# Shaping a minibinder for a Ruegeria YdeI/OmpD-associated protein

The target is a YdeI/OmpD-associated family protein from an unclassified Ruegeria, or possibly one domain of it.

Target sequence: MTDIEVTSRDQLWEWLSTHFAQRDSVRLITWKAAHPQKYVSRDEVLDALIAHSWIDGRRFTIDEDRTVQLIGPRKQQAWSKSYKDRAERLRQEGLMHPAGEASINSVRRQDYGTSLMTSML

Starting minibinder: QQQEDQFSREEEAWWLRPYIQMIRARRRARRAAGGGSAEAQRQEQLEEEPLEEAERFLRALEEELQ

Structure prediction before any mutation:
Amino acid sequence: MTDIEVTSRDQLWEWLSTHFAQRDSVRLITWKAAHPQKYVSRDEVLDALIAHSWIDGRRFTIDEDRTVQLIGPRKQQAWSKSYKDRAERLRQEGLMHPAGEASINSVRRQDYGTSLMTSML
Amino acid sequence: QQQEDQFSREEEAWWLRPYIQMIRARRRARRAAGGGSAEAQRQEQLEEEPLEEAERFLRALEEELQ
Repeated sequence: MTDIEVTSRDQLWEWLSTHFAQRDSVRLITWKAAHPQKYVSRDEVLDALIAHSWIDGRRFTIDEDRTVQLIGPRKQQAWSKSYKDRAERLRQEGLMHPAGEASINSVRRQDYGTSLMTSML
Repeated sequence: QQQEDQFSREEEAWWLRPYIQMIRARRRARRAAGGGSAEAQRQEQLEEEPLEEAERFLRALEEELQ
């Protein structure tokens, strides 16, 4: 089980940009809000993950200063309305990674009839 | 809920067990090294609630897997 630690939004986005296609989940270590120069908010984590078609798990404390949560590529095909809404805002802001766009477009095709993947089989 | 935007119950239980074991191992190591210091006590206090929460969450996950 692999651990990664980030101290900025940009570090997380960069890691995801180079690892988004991996199959394995990792443990994400982030710093608590008491450390403002290293803090990455839940919204920032969620934005980065959704932009790359990844999901997050429940967050737990590992020591005085840091938390840990599982993150990994989405394997479920269903998206909640909340996550769809966030993805749409990210797309409008030009922040979606191509992998995230591909995932959301696949969901939209399934919602509106015959999926391209289903039709090819 | 576990079908949308969430890891499977099996996957969450799978990583959560090592997390709990890590916390317990750190507590045991502090106690073996003479864990009466103020810092050791502070660390144990910081870990108490998260450990209890993780154990409760794991128990709930395992009940749903049956």

The structures and binding effects described here may be plausible, but all are computed, not measured.

## The second helix and target T61

Could Q3V+P50H give the binder a tighter modelled hold? Its loop residue Q3 grazes target Q76 and A78, while P50, in its second helix, rests on target T61. No, the predicted hold is far looser. No reliable pose emerges. Histidine may be too bulky beside T61, but either substitution could be responsible.

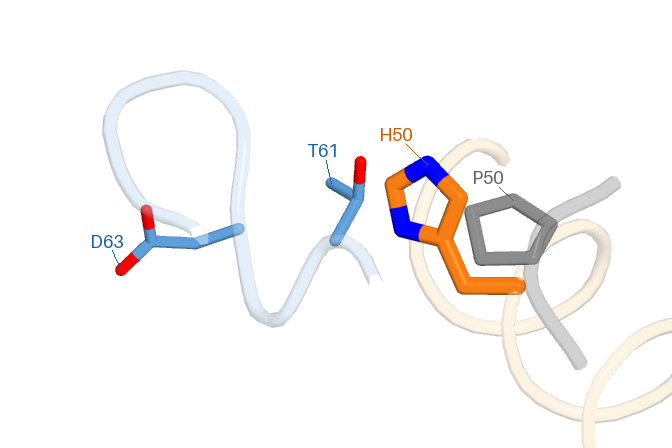
P50H beside target T61 and D63, with the old side chain gray, the new one orange and target residues blue. These views use one predicted model apiece and draw its polar contacts as dashes; some don't hold up in repeat predictions, and the text doesn't count them.

Is a variant with only P50T, at that same contact with target T61, expected to bind more tightly than the starting design? Yes, it is predicted to. T50 still lies against T61, and probably suits a helix better than proline, which lacks a backbone NH. This variant becomes the parent sequence, the one on which further substitutions are made.

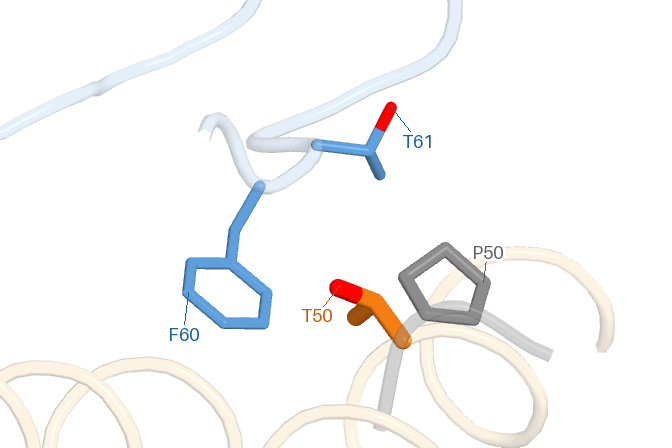
P50T next to target F60 and T61.

## The N-terminal loop and target R74

In which direction does D5N push computed binding? Binder D5 forms a salt bridge with target R74, hydrogen-bonds to S80 and leans on Y83. Downward, the prediction says. N5 keeps only a hydrogen bond to R74, and binder E4 leaves target A78 and W79. The charge may help seat this version of the loop.

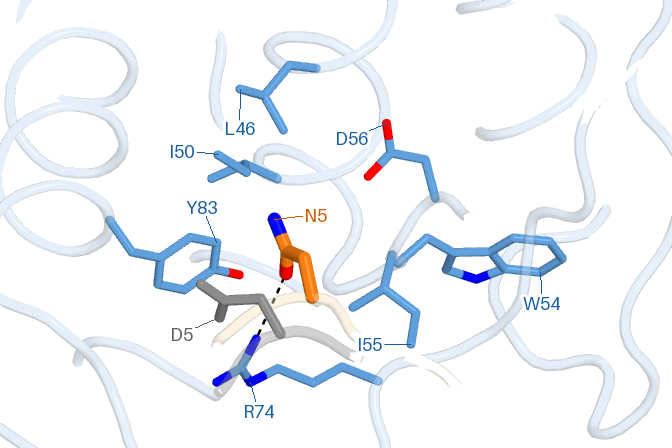
D5N among target residues including I55, R74 and Y83.

Does D5E+A54I strengthen the binder's modelled grip? D5 pairs with target R74, and A54, in the second helix, sits against target F60. No, predicted binding gets much weaker, and the binder cannot be placed with confidence. Glutamate keeps the charge, so its extra length, or isoleucine crowding F60, may be the trouble.

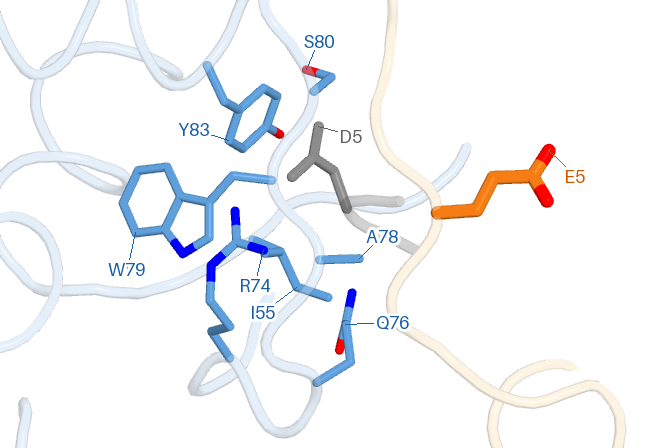
D5E overlaid on the parent sequence's pose, near target R74, S80 and Y83.

## The first helix and the target's strands

Could D5G+W15E tighten the predicted hold? Alongside the partner of target R74, this replaces a first-helix tryptophan covering target M1, R27, F60 and L70. No, the computed hold is far looser, with no dependable pose. Stripping the loop's polar side chain while putting a charge on a largely hydrophobic patch plausibly undermines both sites.

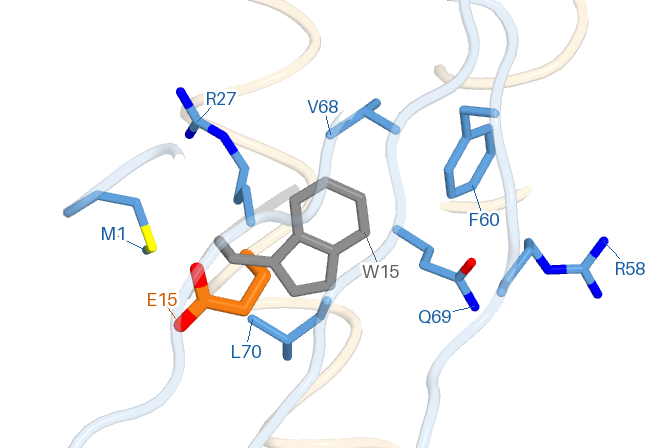
W15E facing target M1, R27, F60, V68 and L70.

Is the Q6S+Y19F variant predicted to bind more tightly than the parent sequence? Loop residue Q6 makes a backbone hydrogen bond to target Q76; Y19, in the first helix, touches target F60 and V68 and hydrogen-bonds to the T61 backbone. Yes, modelled binding is tighter, and both substitutions carry forward. S6 only skims the target, while F19 keeps the hydrophobic contacts. Binder T50 now bonds to the target's T61 backbone, perhaps making the tyrosine hydroxyl dispensable, though neither substitution is tested alone.

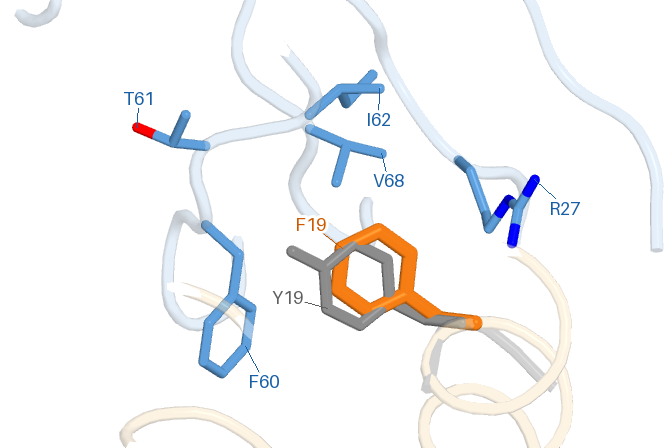
Y19F against target F60, T61, I62 and V68.

Which way does F7D+F57P move modelled binding? Loop residue F7 lies across target I55 to G57 and L70 to G72, and F57, in the second helix, meets target R58 and F60. Sharply downward in the prediction, leaving no trustworthy pose. Burying an acid is costly and proline disrupts helices, so either could be to blame.

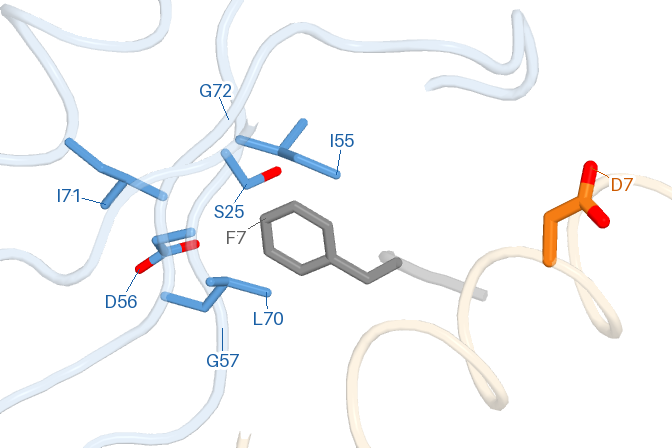
F7D overlaid on the parent sequence's pose, near target I55, G57, L70 and G72.

## Polar contacts from the loop and helices

Does D5I+E11D+R42H strengthen predicted binding? D5 pairs with target R74, first-helix E11 contacts target S25 and L70, and second-helix R42 forms a salt bridge with target E64. No, binding is expected to be much weaker. I5 settles against target I55, A78 and W79, while D11 and H42 hardly reach the target. The lost salt bridges and hydrogen bonds are a likely cause.

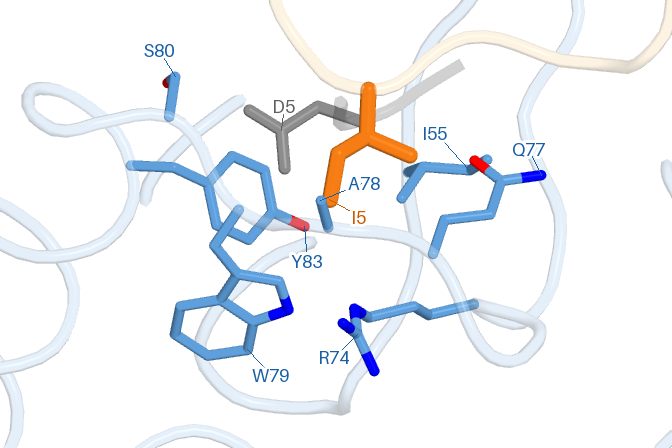
D5I beside target I55, R74, A78 and W79.

Could D5N+P18N+F57A give a firmer computed hold? D5 bridges to target R74, first-helix P18 has no lasting contact, and F57 covers target R58 and F60. No, the predicted hold is looser. N5 retains hydrogen bonds to target R74 and S80, but N18 and A57 merely brush the surface. Binder E4 again leaves target A78 and W79, suggesting the same loop problem as with D5N alone.

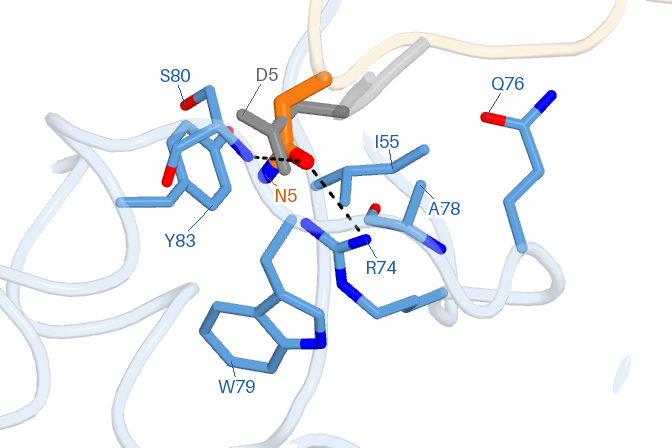
D5N near target R74, S80 and Y83.

Is the E4P+W15Q+F57A variant expected to bind more tightly than the parent sequence? E4 rests on target A78, W79 and S80; W15 on target R27, F60, V68 and L70; and F57 on target R58 and F60. Yes, tighter binding is predicted, and this becomes the parent sequence.

P4 keeps the loop's contacts and may stiffen it. Q15 hydrogen-bonds to target S25 and touches M1 and L70. A57 still meets target R58, which gains a salt bridge from binder E12 and packing from binder L16. Smaller side chains may allow this rearrangement, but the credit belongs to the combination.

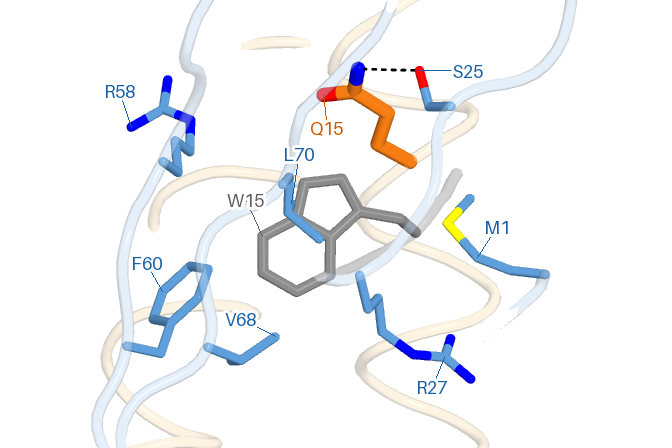
W15Q among target M1, S25, R27, F60 and L70.

In which direction does S6A+Q15M+A57L push predicted binding? In the current parent sequence, S6 makes a backbone hydrogen bond to target Q76, Q15 bonds to target S25, and A57 touches target R58. Steeply downward, as computed. M15 moves onto target R27, V68 and L70, and both hydrogen bonds disappear. L57 still meets R58, but binder E12 and L16 leave it, suggesting that the added hydrophobic bulk poorly replaces those interactions.

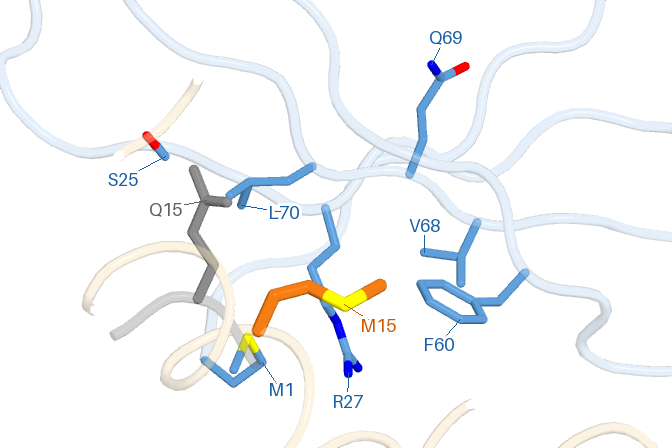
Q15M near target S25, R27, V68 and L70.

Does P18A+L46E strengthen the predicted hold? P18 now rests on target M1, and second-helix L46 lies along target T61, I62 and D63. No, modelled binding is far weaker. A18 only grazes target R27. E46 gains a salt bridge to target K32 and a hydrogen bond to the E64 backbone, but binder R42 loses its bridge to E64. Another acid may be unwelcome on this acidic stretch.

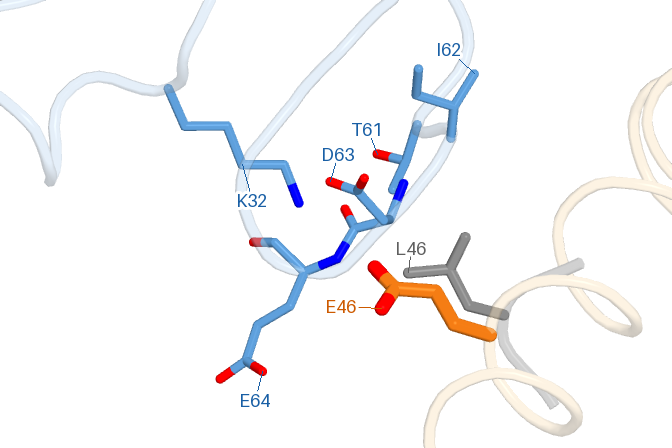
L46E beside target K32, T61, D63 and E64.

Could D5N+P18N+A60E tighten the modelled grip? D5 pairs with target R74, P18 touches target M1, and second-helix A60 has no consistent contact. No, the predicted hold stays similar, so the parent sequence stands. N5 hydrogen-bonds to target R74, A78 and S80, N18 bonds to target R27, and E60 stays unengaged. With binder P4 present, the loop may depend less on its neighbor's charge.

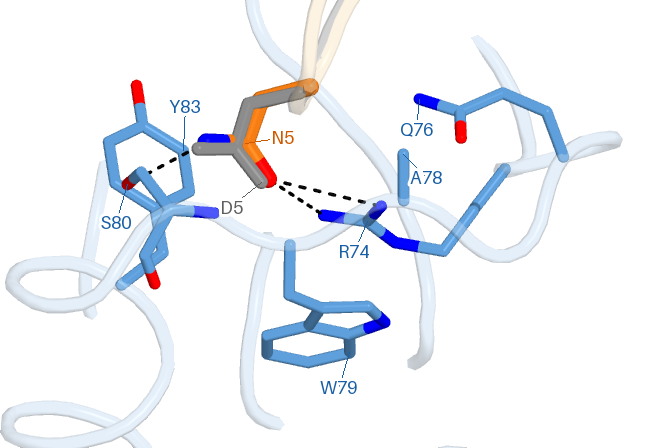
D5N with target R74, A78, S80 and Y83.

## Hydrophobic packing across the interface

Is the F7L+Q15Y+L46I variant expected to bind more tightly than the parent sequence? F7 covers target I55, G57, I71 and G72, Q15 bonds to target S25, and L46 lines target T61 to D63. No, predicted binding is much weaker. L7 loses the target's glycines, Y15 reaches target F60 but gives up the S25 bond, and I46 shifts toward target E64. A flat ring probably fits over glycines better than leucine does, though that effect is not isolated.

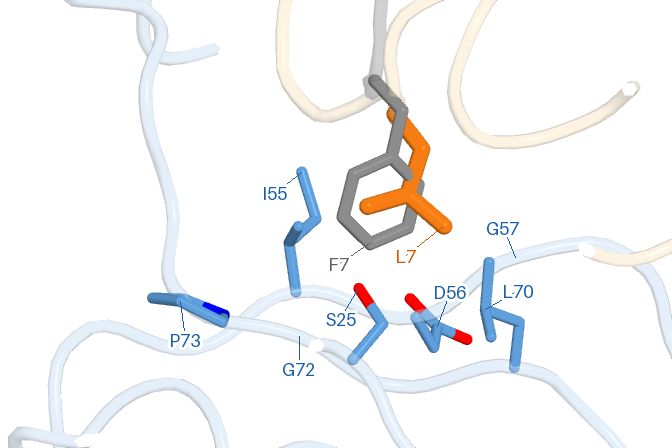
F7L over target I55, G57, L70 and G72.

Where does Q2R+L16M+L46F take computed binding? Loop residue Q2 touches target Q76, L16 sits on target R58 and F60, and L46 follows target T61 to D63. Far downward, by prediction. R2 stays on Q76, but M16 loses R58 and F46 leaves T61 and I62. The two leucines may fit their sites better than other hydrophobic shapes.

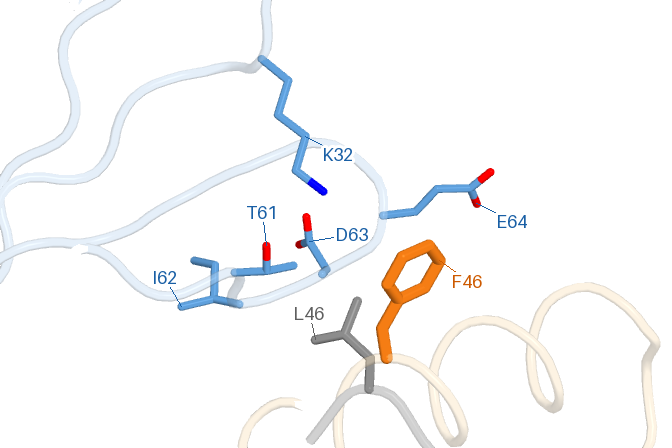
L46F alongside target T61, I62, D63 and E64.

Does Q2P+F19W strengthen predicted binding? Q2 contacts target Q76, and F19 nestles among target R27, F60, I62 and V68. No, computed binding weakens greatly. P2 keeps its contact, whereas W19 loses R27 and F60, and binder E12 and L16 disengage from target R58. The larger ring may unsettle the first helix.

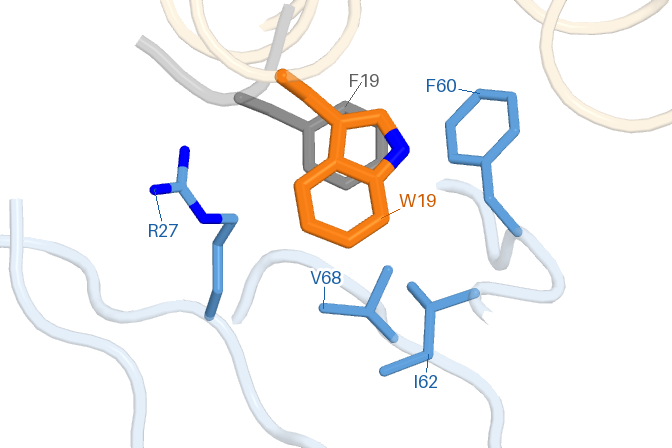
F19W among target R27, F60, I62 and V68.

## Salt bridges to target R58 and R74

Could E12K+F19M+A57F give a tighter modelled hold? E12 pairs with target R58, A57 touches that same arginine, and F19 fills the site around target F60 and V68. No, a far looser hold is predicted. K12 loses the salt bridge, M19 keeps only target F60 and I62, and F57 adds contact with F60. The pose shifts, and binder D5 loses its bridge to target R74. Repulsion between the new lysine and R58 plausibly contributes.

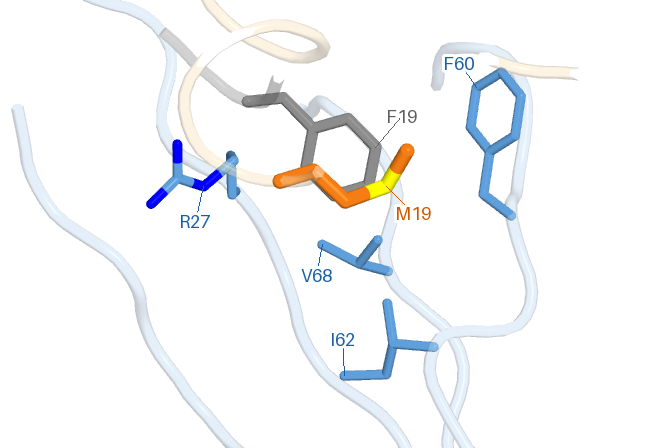
F19M facing target R27, F60, I62 and V68.

Is the D5N+P18N variant expected to bind more tightly than the parent sequence, where D5 bridges to target R74 and P18 lies on target M1? No, predicted binding is essentially unchanged, and the pair is not kept. N18 stays on M1, and N5 hydrogen-bonds to target R74, A78 and S80. Those bonds may suffice here, although compensation by N18 cannot be excluded.

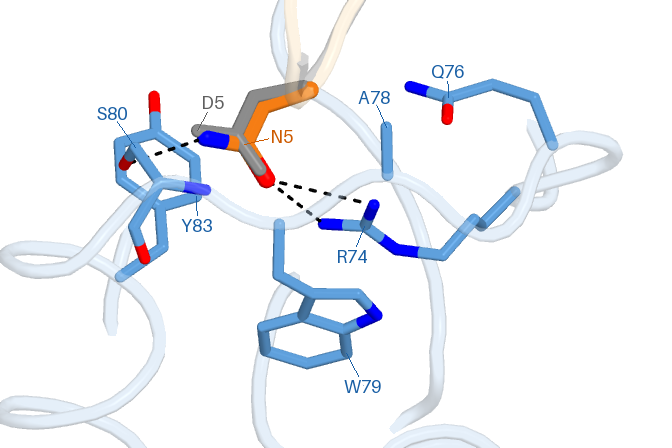
D5N surrounded by target R74, A78, W79, S80 and Y83.

## What this target wants from a binder

The best design carries E4P+Q6S+W15Q+Y19F+P50T+F57A. It is predicted to bind far better than the starting design, with a confidently modelled interface.

Best sequence: QQQPDSFSREEEAWQLRPFIQMIRARRRARRAAGGGSAEAQRQEQLEEETLEEAERALRALEEELQ

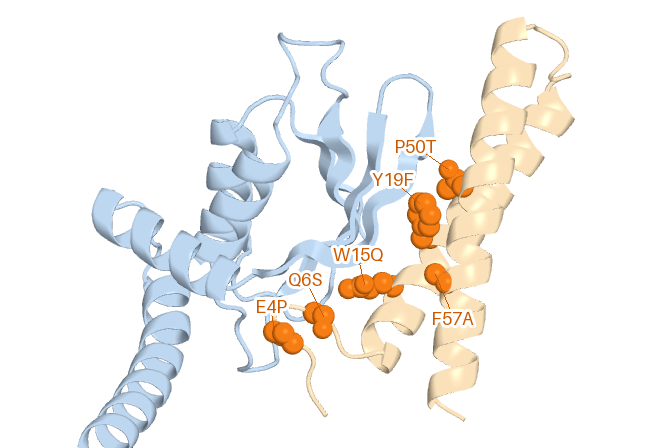
The whole complex, with the target pale blue, the binder pale orange and side chains that differ from the start as orange spheres.

In the binder's loop, the predictions favor a short polar side chain at position 5, facing target R74 and S80. Aspartate is the safest choice; asparagine matches it only in the best design's background, alongside P18N. Proline is accommodated at position 4, and the flat ring of F7 appears to suit target G57 and G72.

In the first helix, they favor an acid at 12 and leucine at 16 for target R58, glutamine at 15 for target S25, and phenylalanine at 19 for the patch around target F60 and V68. In the second, they favor arginine at 42 for target E64, leucine at 46 and threonine at 50 beside target T61, and small residues at 54 and 57. Only P50T improves predicted binding as a lone substitution, so most of these preferences are inferred from combinations.

The predictions argue against acids at packing positions 7, 15 and 46, a positive charge facing target R58, and trading hydrogen bonds or salt bridges for hydrophobic bulk. They favor side chains that fit closely while leaving their neighbors' polar contacts intact.